# Tuning a nanobody against YciH

The nanobody covered a surface of YciH, a stress response translation initiation inhibitor from Gammaproteobacteria, made of a short N-terminal helix, two longer helices and their adjoining loops. Nonpolar side chains and exposed backbone lay there among glutamates and arginines.

The target sequence, possibly one domain of the protein: MKPSSPLARSLPVRVGRETKGRGGKGVTLVTGLPLAPAQLEELARRFKRRCGSGGTVRGNTIEIQGDHRDELVAELIALGYAAKRSGG

The starting nanobody, a 118-residue VHH: QVQLVESGGGLVQAGGSLRLSCVVSGSVSIVAVMGWYRQAPGKQRELVAAIYGGGRIDYVDSVKGRFTISKDNAKKTVYLQMNSLKPEDTADYFCNLKQLRGGTENVWGQGTQVTVSS

The predicted pose of the binder on its target:
Amino acid sequence: MKPSSPLARSLPVRVGRETKGRGGKGVTLVTGLPLAPAQLEELARRFKRRCGSGGTVRGNTIEIQGDHRDELVAELIALGYAAKRSGG
Amino acid sequence: QVQLVESGGGLVQAGGSLRLSCVVSGSVSIVAVMGWYRQAPGKQRELVAAIYGGGRIDYVDSVKGRFTISKDNAKKTVYLQMNSLKPEDTADYFCNLKQLRGGTENVWGQGTQVTVSS
């Protein structure tokens, strides 16, 4: 069940992709998460398991190997974040 | 496994206040999102307020300045303090928890009715 009303908003969580220096597959980048470092690490572990891919937390960004933008946007929306795909 | 039980609803005059409580049983992840939703008869359930794992709080515009979400980790309780109540706040209010365990877990309480009379 999803809410149908507009939400009071922080900025959306963005899920983009970076391919520079990556041999074509690239890295999915999740930015704008309103989480402390321990929570970012926990969410990153979950995303790595979900995507079957390696990844890391760098600053406030979760990096997941490969292009997993659509899956991670869906996961974030299911958790209740205002999340959107960015880039390409 | 996780259960949510709401309380504190009732009948109140416009301009009045109520505090809703949601007692949580079971394990709650540090990245869980907890919130309050409401549903008036014949309407879709809407988010009222959410509190995120890092402490960020969001409110629907119609309740900003009037409602406050909070939690007490020692009591495993999430509250919604509702002030300056209006008849349009009349609804069944539901506590919600969303977290990642295996898959996405989305848990609802049974609801507590709030009725605001003019």

Nothing was measured in the lab, and every structure and outcome here was computed. Numbering is sequential along each chain, without an antibody scheme. Edited residues are always the binder's, and the residues they touch are the target's. Each trial was built on the best design so far, the parent, and its edits were kept only if it came out ahead.

## Trial 1: Y52R, G53R, L100I, T104V

In CDR2, Y52 lay against the target's Y81 and hydrogen-bonded to the G80 backbone, while the backbone of G53 bonded to Q39. In CDR3, L100 rested on R46, E75 and L79, and T104 grazed E75 and A78. When tested, these four edits came out behind the parent in the prediction. No reliable pose emerged. Two arginines may have disrupted CDR2's hydrogen bonds, but no edit could be singled out.

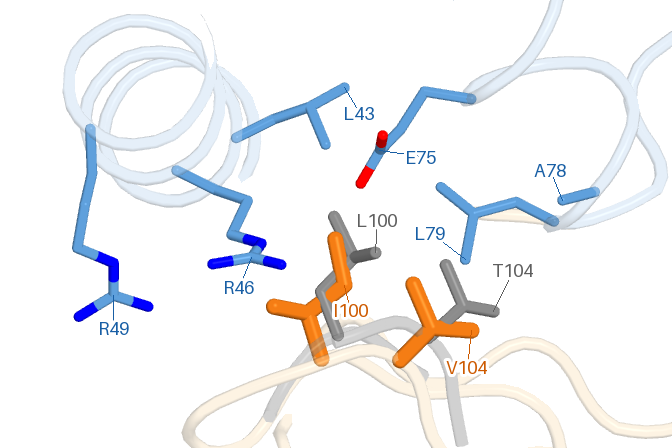
L100I and T104V laid onto the parent's pose near R46, E75, A78 and L79, with old side chains gray, new ones orange and target residues blue. These views use one predicted model apiece and draw its polar contacts as dashes; a bond that most other predictions lack is treated as absent in the text.

## Trial 2: I30E, Y52R, G54R, G103A

I30 in CDR1 sat against the target's A38, Q39 and E42, and Y52 against G80 and Y81. G54 skimmed P34, L35, A36 and Q39, while G103 had no steady partner. With these edits, predicted binding came out weaker than the parent's. The placement was uncertain, though a glutamate beside the target's E42 and the loss of the tyrosine were both plausible costs.

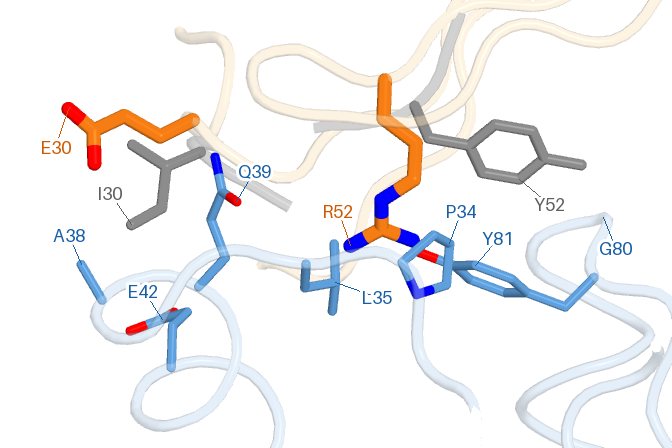
Y52R and I30E laid onto the parent's pose, with the target's A38, Q39, E42, G80 and Y81.

## Trial 3: G53D, G54N, L100M, T104F

This trial replaced two CDR2 glycines near the target's Q39, along with L100 and T104, which both reached E75. Basically, the set pushed predicted binding downward, and no trustworthy complex was found. Glycine allows backbone angles that other residues resist, so losing two might have strained the loop, although the CDR3 edits could also have contributed.

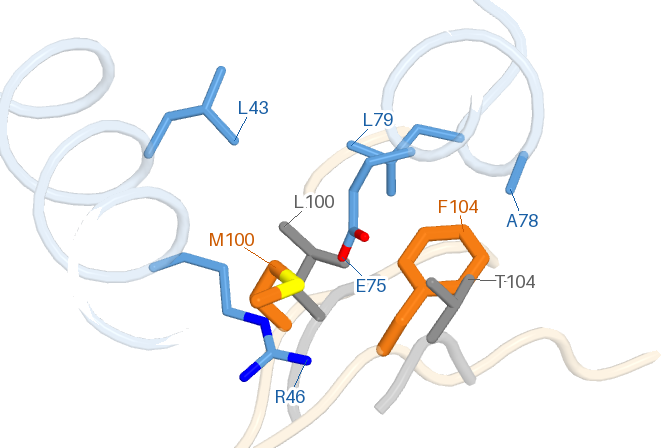
L100M and T104F laid onto the parent's pose, with the target's R46, E75, A78 and L79.

## Trial 4: G54S, G102K, T104A

All three old residues made only glancing contact: G54 around the target's P34 to A36, G102 at R50, and T104 at E75 and A78. Together the edits made the nanobody a poorer predicted binder. Its position was unresolved, leaving repulsion between the new lysine and the target's R50 as only one possibility.

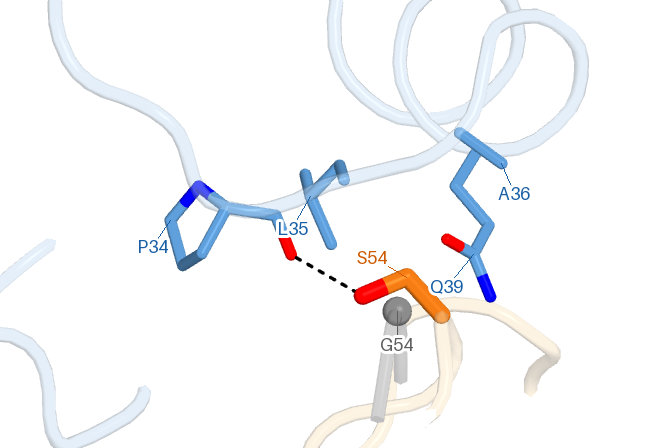
G54S beside the target's P34, L35, A36 and Q39.

## Trial 5: V33T

V33 in CDR1 leaned on the target's Y81, and threonine kept its shape while swapping a methyl for a hydroxyl. Once this edit was made, the modelled interaction was undermined. No dependable pose remained. In this parent, the hydroxyl may not have repaid the loss of nonpolar surface against the ring.

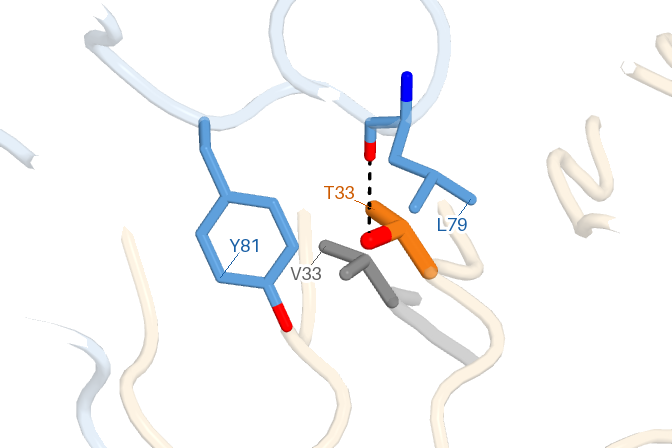
V33T with the target's L79 and Y81.

## Trial 6: Y52I, D58Y, G102W

Y52 engaged the target's G80 and Y81, whereas D58 in CDR2 only brushed A8, R9 and S10, and G102 brushed R50. The tested variant was predicted to fall behind the parent and had no convincing pose. Isoleucine could not supply the tyrosine's side-chain hydrogen bond, but the two added aromatics might equally have interfered.

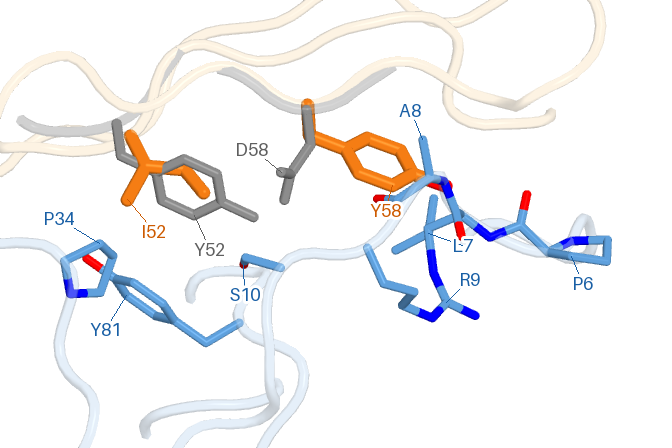
Y52I and D58Y laid onto the parent's pose, with the target's A8, R9, S10, P34 and Y81.

## Trial 7: V33T, I57L, D58N

V33 lay on the target's Y81, I57 in CDR2 had no lasting contact, and D58 skimmed A8 to S10. With these edits, predicted binding came out stronger, and the variant became the parent.

The pose shifted. T33 hydrogen-bonded to the backbone of the target's L79, N58 settled against L11, and the binder's G102 gained a backbone hydrogen bond to R50. L57 still had no steady partner. Since V33T alone had lost, its effect apparently depended on its companions. Perhaps removing the charge at 58 allowed a seating in which the threonine hydroxyl found a partner.

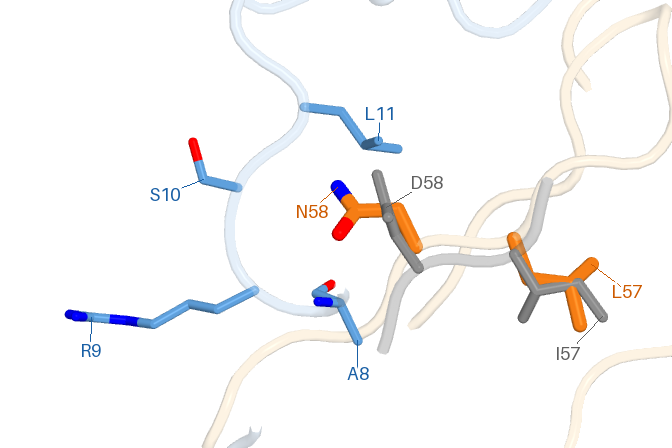
D58N and I57L with the target's A8, R9, S10 and L11.

## Trial 8: G54D

G54 still lightly touched the target's P34, L35, A36 and Q39. This one edit pushed predicted binding sharply downward, leaving no credible pose. A carboxylate is costly to strip of water, and this largely nonpolar patch probably offered little in return.

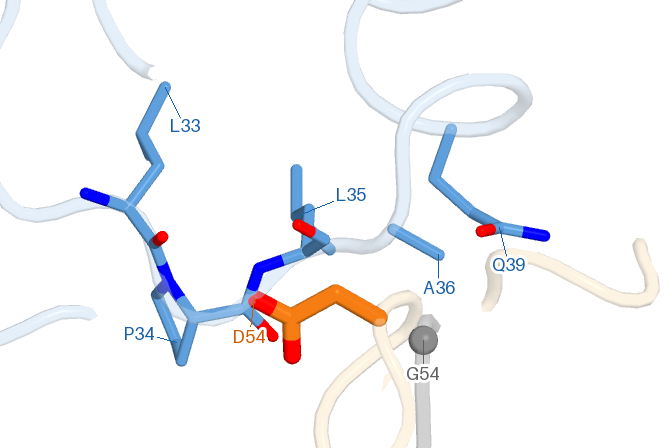
G54D laid onto the parent's pose, with the target's P34, L35, A36 and Q39.

## Trial 9: G53L

In this parent, G53 just reached the target's L35 and Q39. Leucine there made the nanobody bind far worse in the prediction, and it could not be placed reliably. The side chain may have lacked room, or the loop may have needed glycine's backbone freedom.

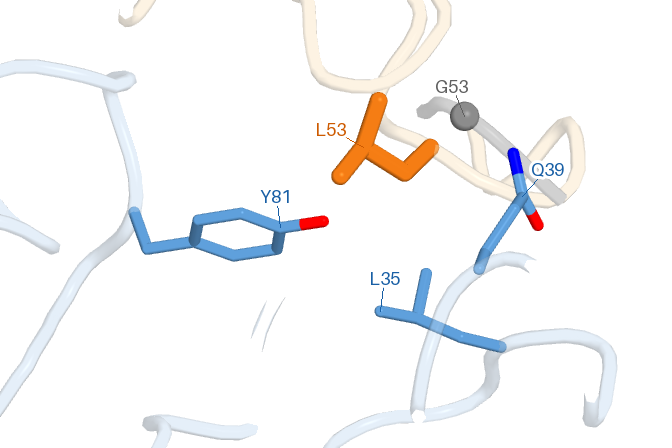
G53L with the target's L35, Q39 and Y81.

## Trial 10: G53S

The same glycine, beside the target's L35 and Q39, now took a small polar side chain. Once it did, the predicted interaction was severely undermined and the pose was again uncertain. That serine failed as leucine had suggested a need for glycine itself, consistent with the losses in trials 1 and 3.

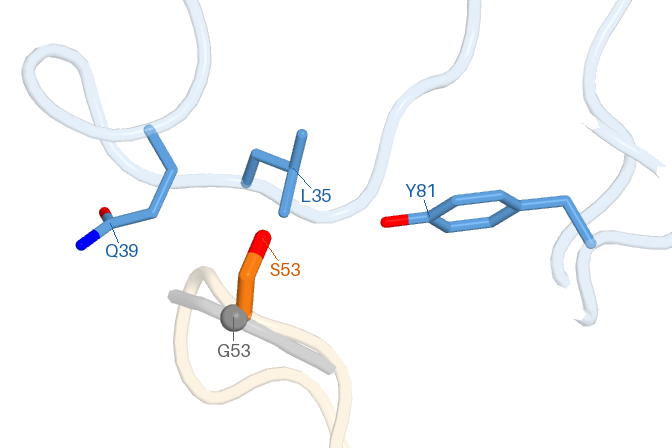
G53S laid onto the parent's pose, with the target's L35, Q39 and Y81.

## Trial 11: R56D

R56 in CDR2 lay against the target's P34, and the edit both shortened it and reversed its charge. The variant came out far behind the parent in the prediction, without a settled pose. Arginine's long aliphatic stem can cover a proline, and aspartate probably could not, though the charge may also have mattered.

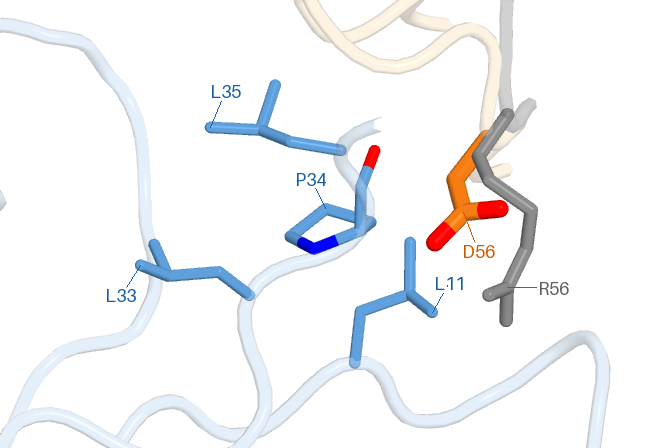
R56D laid onto the parent's pose, with the target's L11, L33, P34 and L35.

## Trial 12: G53V, R56Q, N58R, Q99I

G53 grazed the target's L35 and Q39, R56 rested on P34 and N58 on L11, and Q99 in CDR3 scarcely reached L79. With all four replaced, computed binding came out much weaker and no reliable complex formed. Given trials 9 and 10, losing G53 might have sufficed, so little could be learned about the other edits.

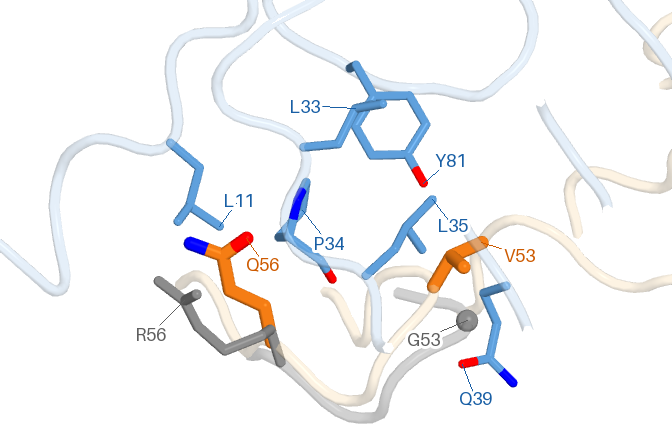
G53V and R56Q laid onto the parent's pose, with the target's L11, P34, L35 and Q39.

## Trial 13: V31D, L100E, G103V

V31 in CDR1 sat against the target's Q39 and E42, L100 rested on L79, and G103 brushed R50. These edits drove predicted binding steeply downward, and the placement became unclear. Two nonpolar contacts had turned into acids on a face bearing the target's E42 and E75, a likely penalty that could not be separated from G103V.

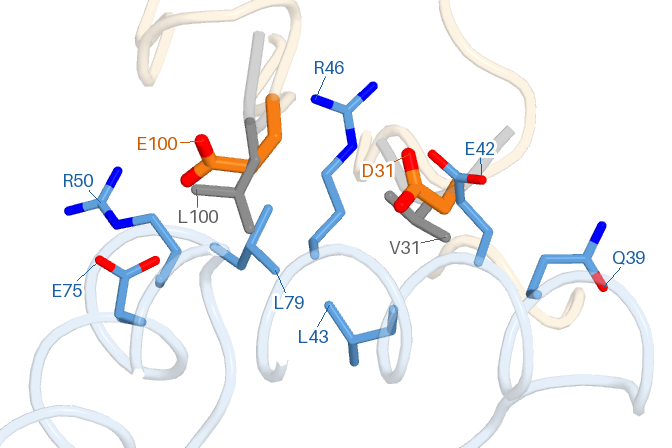
L100E and V31D laid onto the parent's pose, with the target's Q39, E42, E75 and L79.

## Trial 14: K98W

K98 in CDR3 lay along the target's L79 and G80, at a helix end. Tryptophan made the nanobody a far poorer predicted binder, with no dependable pose. The rigid ring may not have fitted where a flexible chain had, and it removed a positive charge of the kind that a helix's C-terminal end favors.

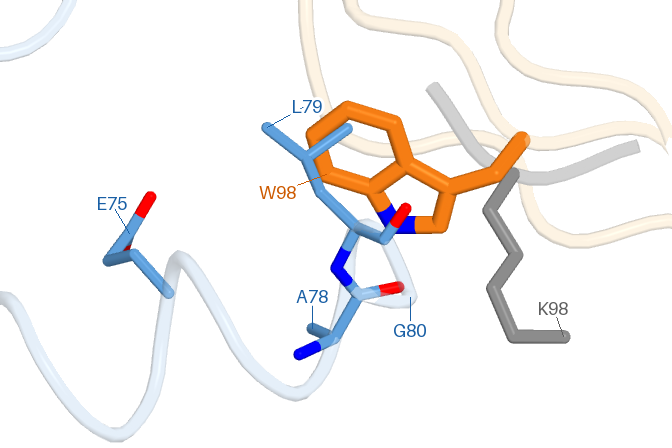
K98W with the target's E75, A78, L79 and G80.

## Trial 15: V31I, T33S, Y52I, L100Y

V31 touched the target's Q39 and E42, T33 bonded to the L79 backbone, Y52 lay against L11, P34 and Y81, and L100 against L79. Once all four were changed, the modelled interaction was badly undermined. With no firm pose the cause stayed open, although every variant lacking Y52 had now lost.

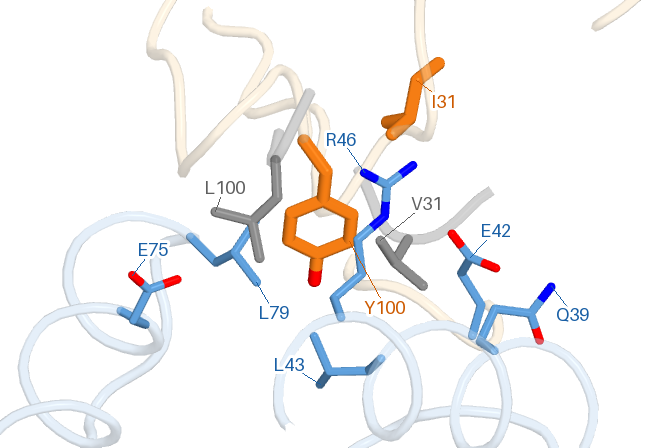
L100Y and V31I laid onto the parent's pose, with the target's Q39, E42, R46 and L79.

## Trial 16: G103R

G103 in CDR3 made only fleeting contact with the target's R50. Tested alone, arginine there was predicted to fall far behind the parent, and gave no trustworthy pose. It may have repelled R50 or cost the loop a needed glycine, which would also fit the losing variants with alanine and valine here.

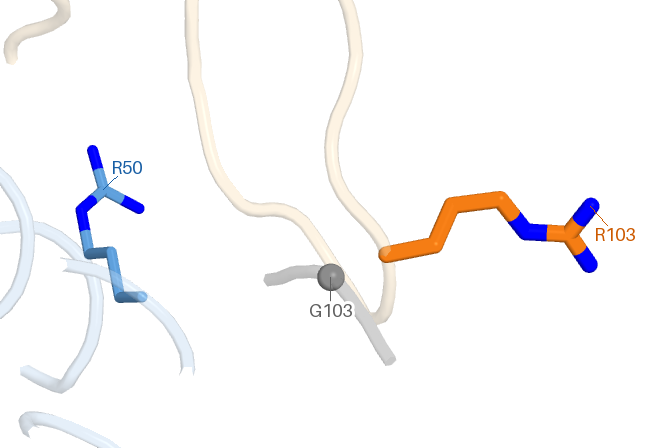
G103R beside the target's R50.

## Trial 17: G54M, N58V, Y59F, T104L

G54 skimmed the target's P34 to A36 and Q39, N58 rested on L11, Y59 in CDR2 had no steady contact, and T104 sat on A78. With these edits, predicted binding came out stronger, and all four were carried forward.

M54 settled on the target's A36 and Q39, and V58 on L7 and L11, while F59 grazed P6 and L104 stayed on A78. The binder's I30 gained a backbone hydrogen bond to Q39, T33 met Y81, and Y52 regained its bond to G80 while leaving P34. The bond from G102 to R50 was lost. Added nonpolar contact was the likely benefit, though no edit could yet be credited. Position 54 evidently tolerated a side chain, and the earlier losing ones had all been polar or charged.

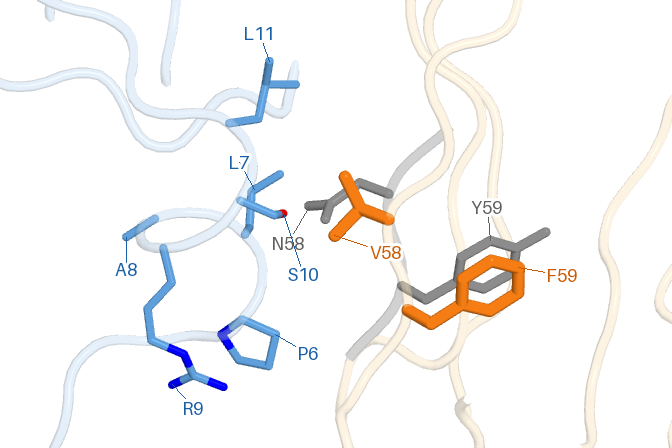
N58V and Y59F with the target's P6, L7, S10 and L11.

## Trial 18: V58N

V58 sat against the target's L7 and L11, and this edit restored the earlier asparagine. It pushed predicted binding downward, so the valine stayed.

N58 lay on the target's S10 instead. The binder's Y52 lost L7 and L11, and T33 lost Y81, while V31 picked up L43 and F59 picked up A8. This isolated valine's contribution: it probably held together a nonpolar cluster of Y52 and the two target leucines better than an amide could.

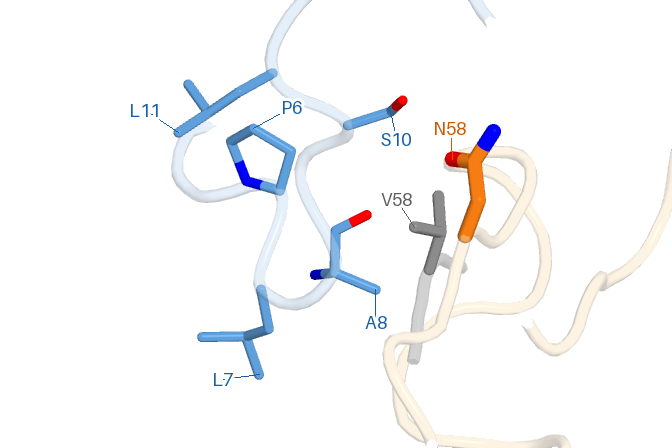
V58N with the target's L7, A8, S10 and L11.

## Trial 19: L104I

L104 rested on the target's A78, and isoleucine moved its branch point closer to the backbone. This made the nanobody bind far better in the prediction, and the edit was kept.

I104 reached the target's E75 and L79 as well as A78. The binder's L100 left L79 and met E42 and L43, M54 gained P34, and R56 lost it. Since the isomers are similarly hydrophobic, shape was the likely cause, with isoleucine fitting the helix more closely and letting L100 resettle. Branching alone might not suffice, as threonine and valine share it but are shorter.

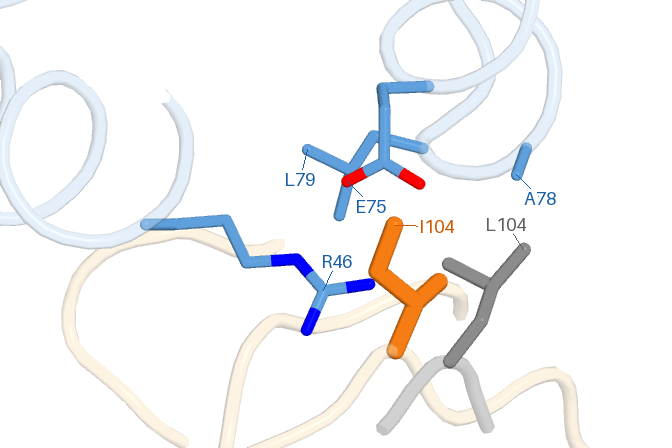
L104I with the target's R46, E75, A78 and L79.

## What this target wants from a binder

The best design came from trial 19 and carried V33T, G54M, I57L, D58V, Y59F and T104I. It had a confidently modelled interface and was predicted to bind far better than the start.

The final sequence: QVQLVESGGGLVQAGGSLRLSCVVSGSVSIVATMGWYRQAPGKQRELVAAIYGMGRLVFVDSVKGRFTISKDNAKKTVYLQMNSLKPEDTADYFCNLKQLRGGIENVWGQGTQVTVSS

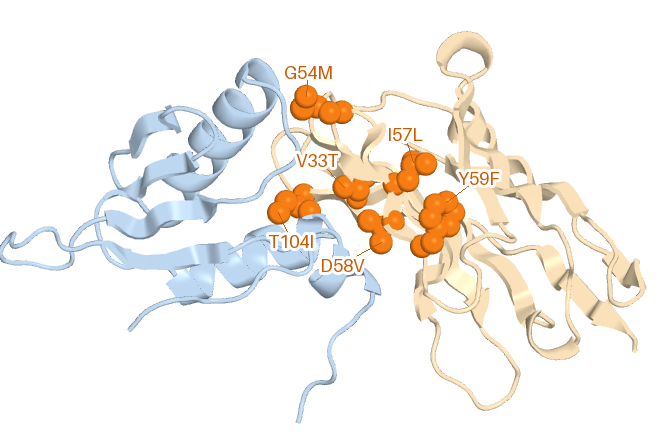
The whole final complex, with the target pale blue, the binder pale orange and side chains that differ from the start as orange spheres.

The predictions favored well-fitted nonpolar side chains, most clearly isoleucine at binder position 104 against the target's E75, A78 and L79, and valine at 58 against L7. Methionine at 54 covered the target's P34 to A36, though it was never tested alone. The binder's I30, V31 and L100 lined the helix running through A38 to R46, and framework V60 met P6.

Polar groups in the favored design had specific partners. The binder's Y52 bonded to the target's G80 backbone while touching L7, L11 and Y81. T33 bonded to the L79 backbone, but won only alongside other edits. R56 bonded to the S10 backbone, framework D61 formed a salt bridge with R9, and K98 lay along L79 and G80.

The predictions favored keeping glycine at binder position 53, and avoiding aspartate at 54 or 56, tryptophan at 98 and arginine at 103. Less certainly, because those edits came in groups, they disfavored replacing Y52 or putting acids at 30, 31 and 100.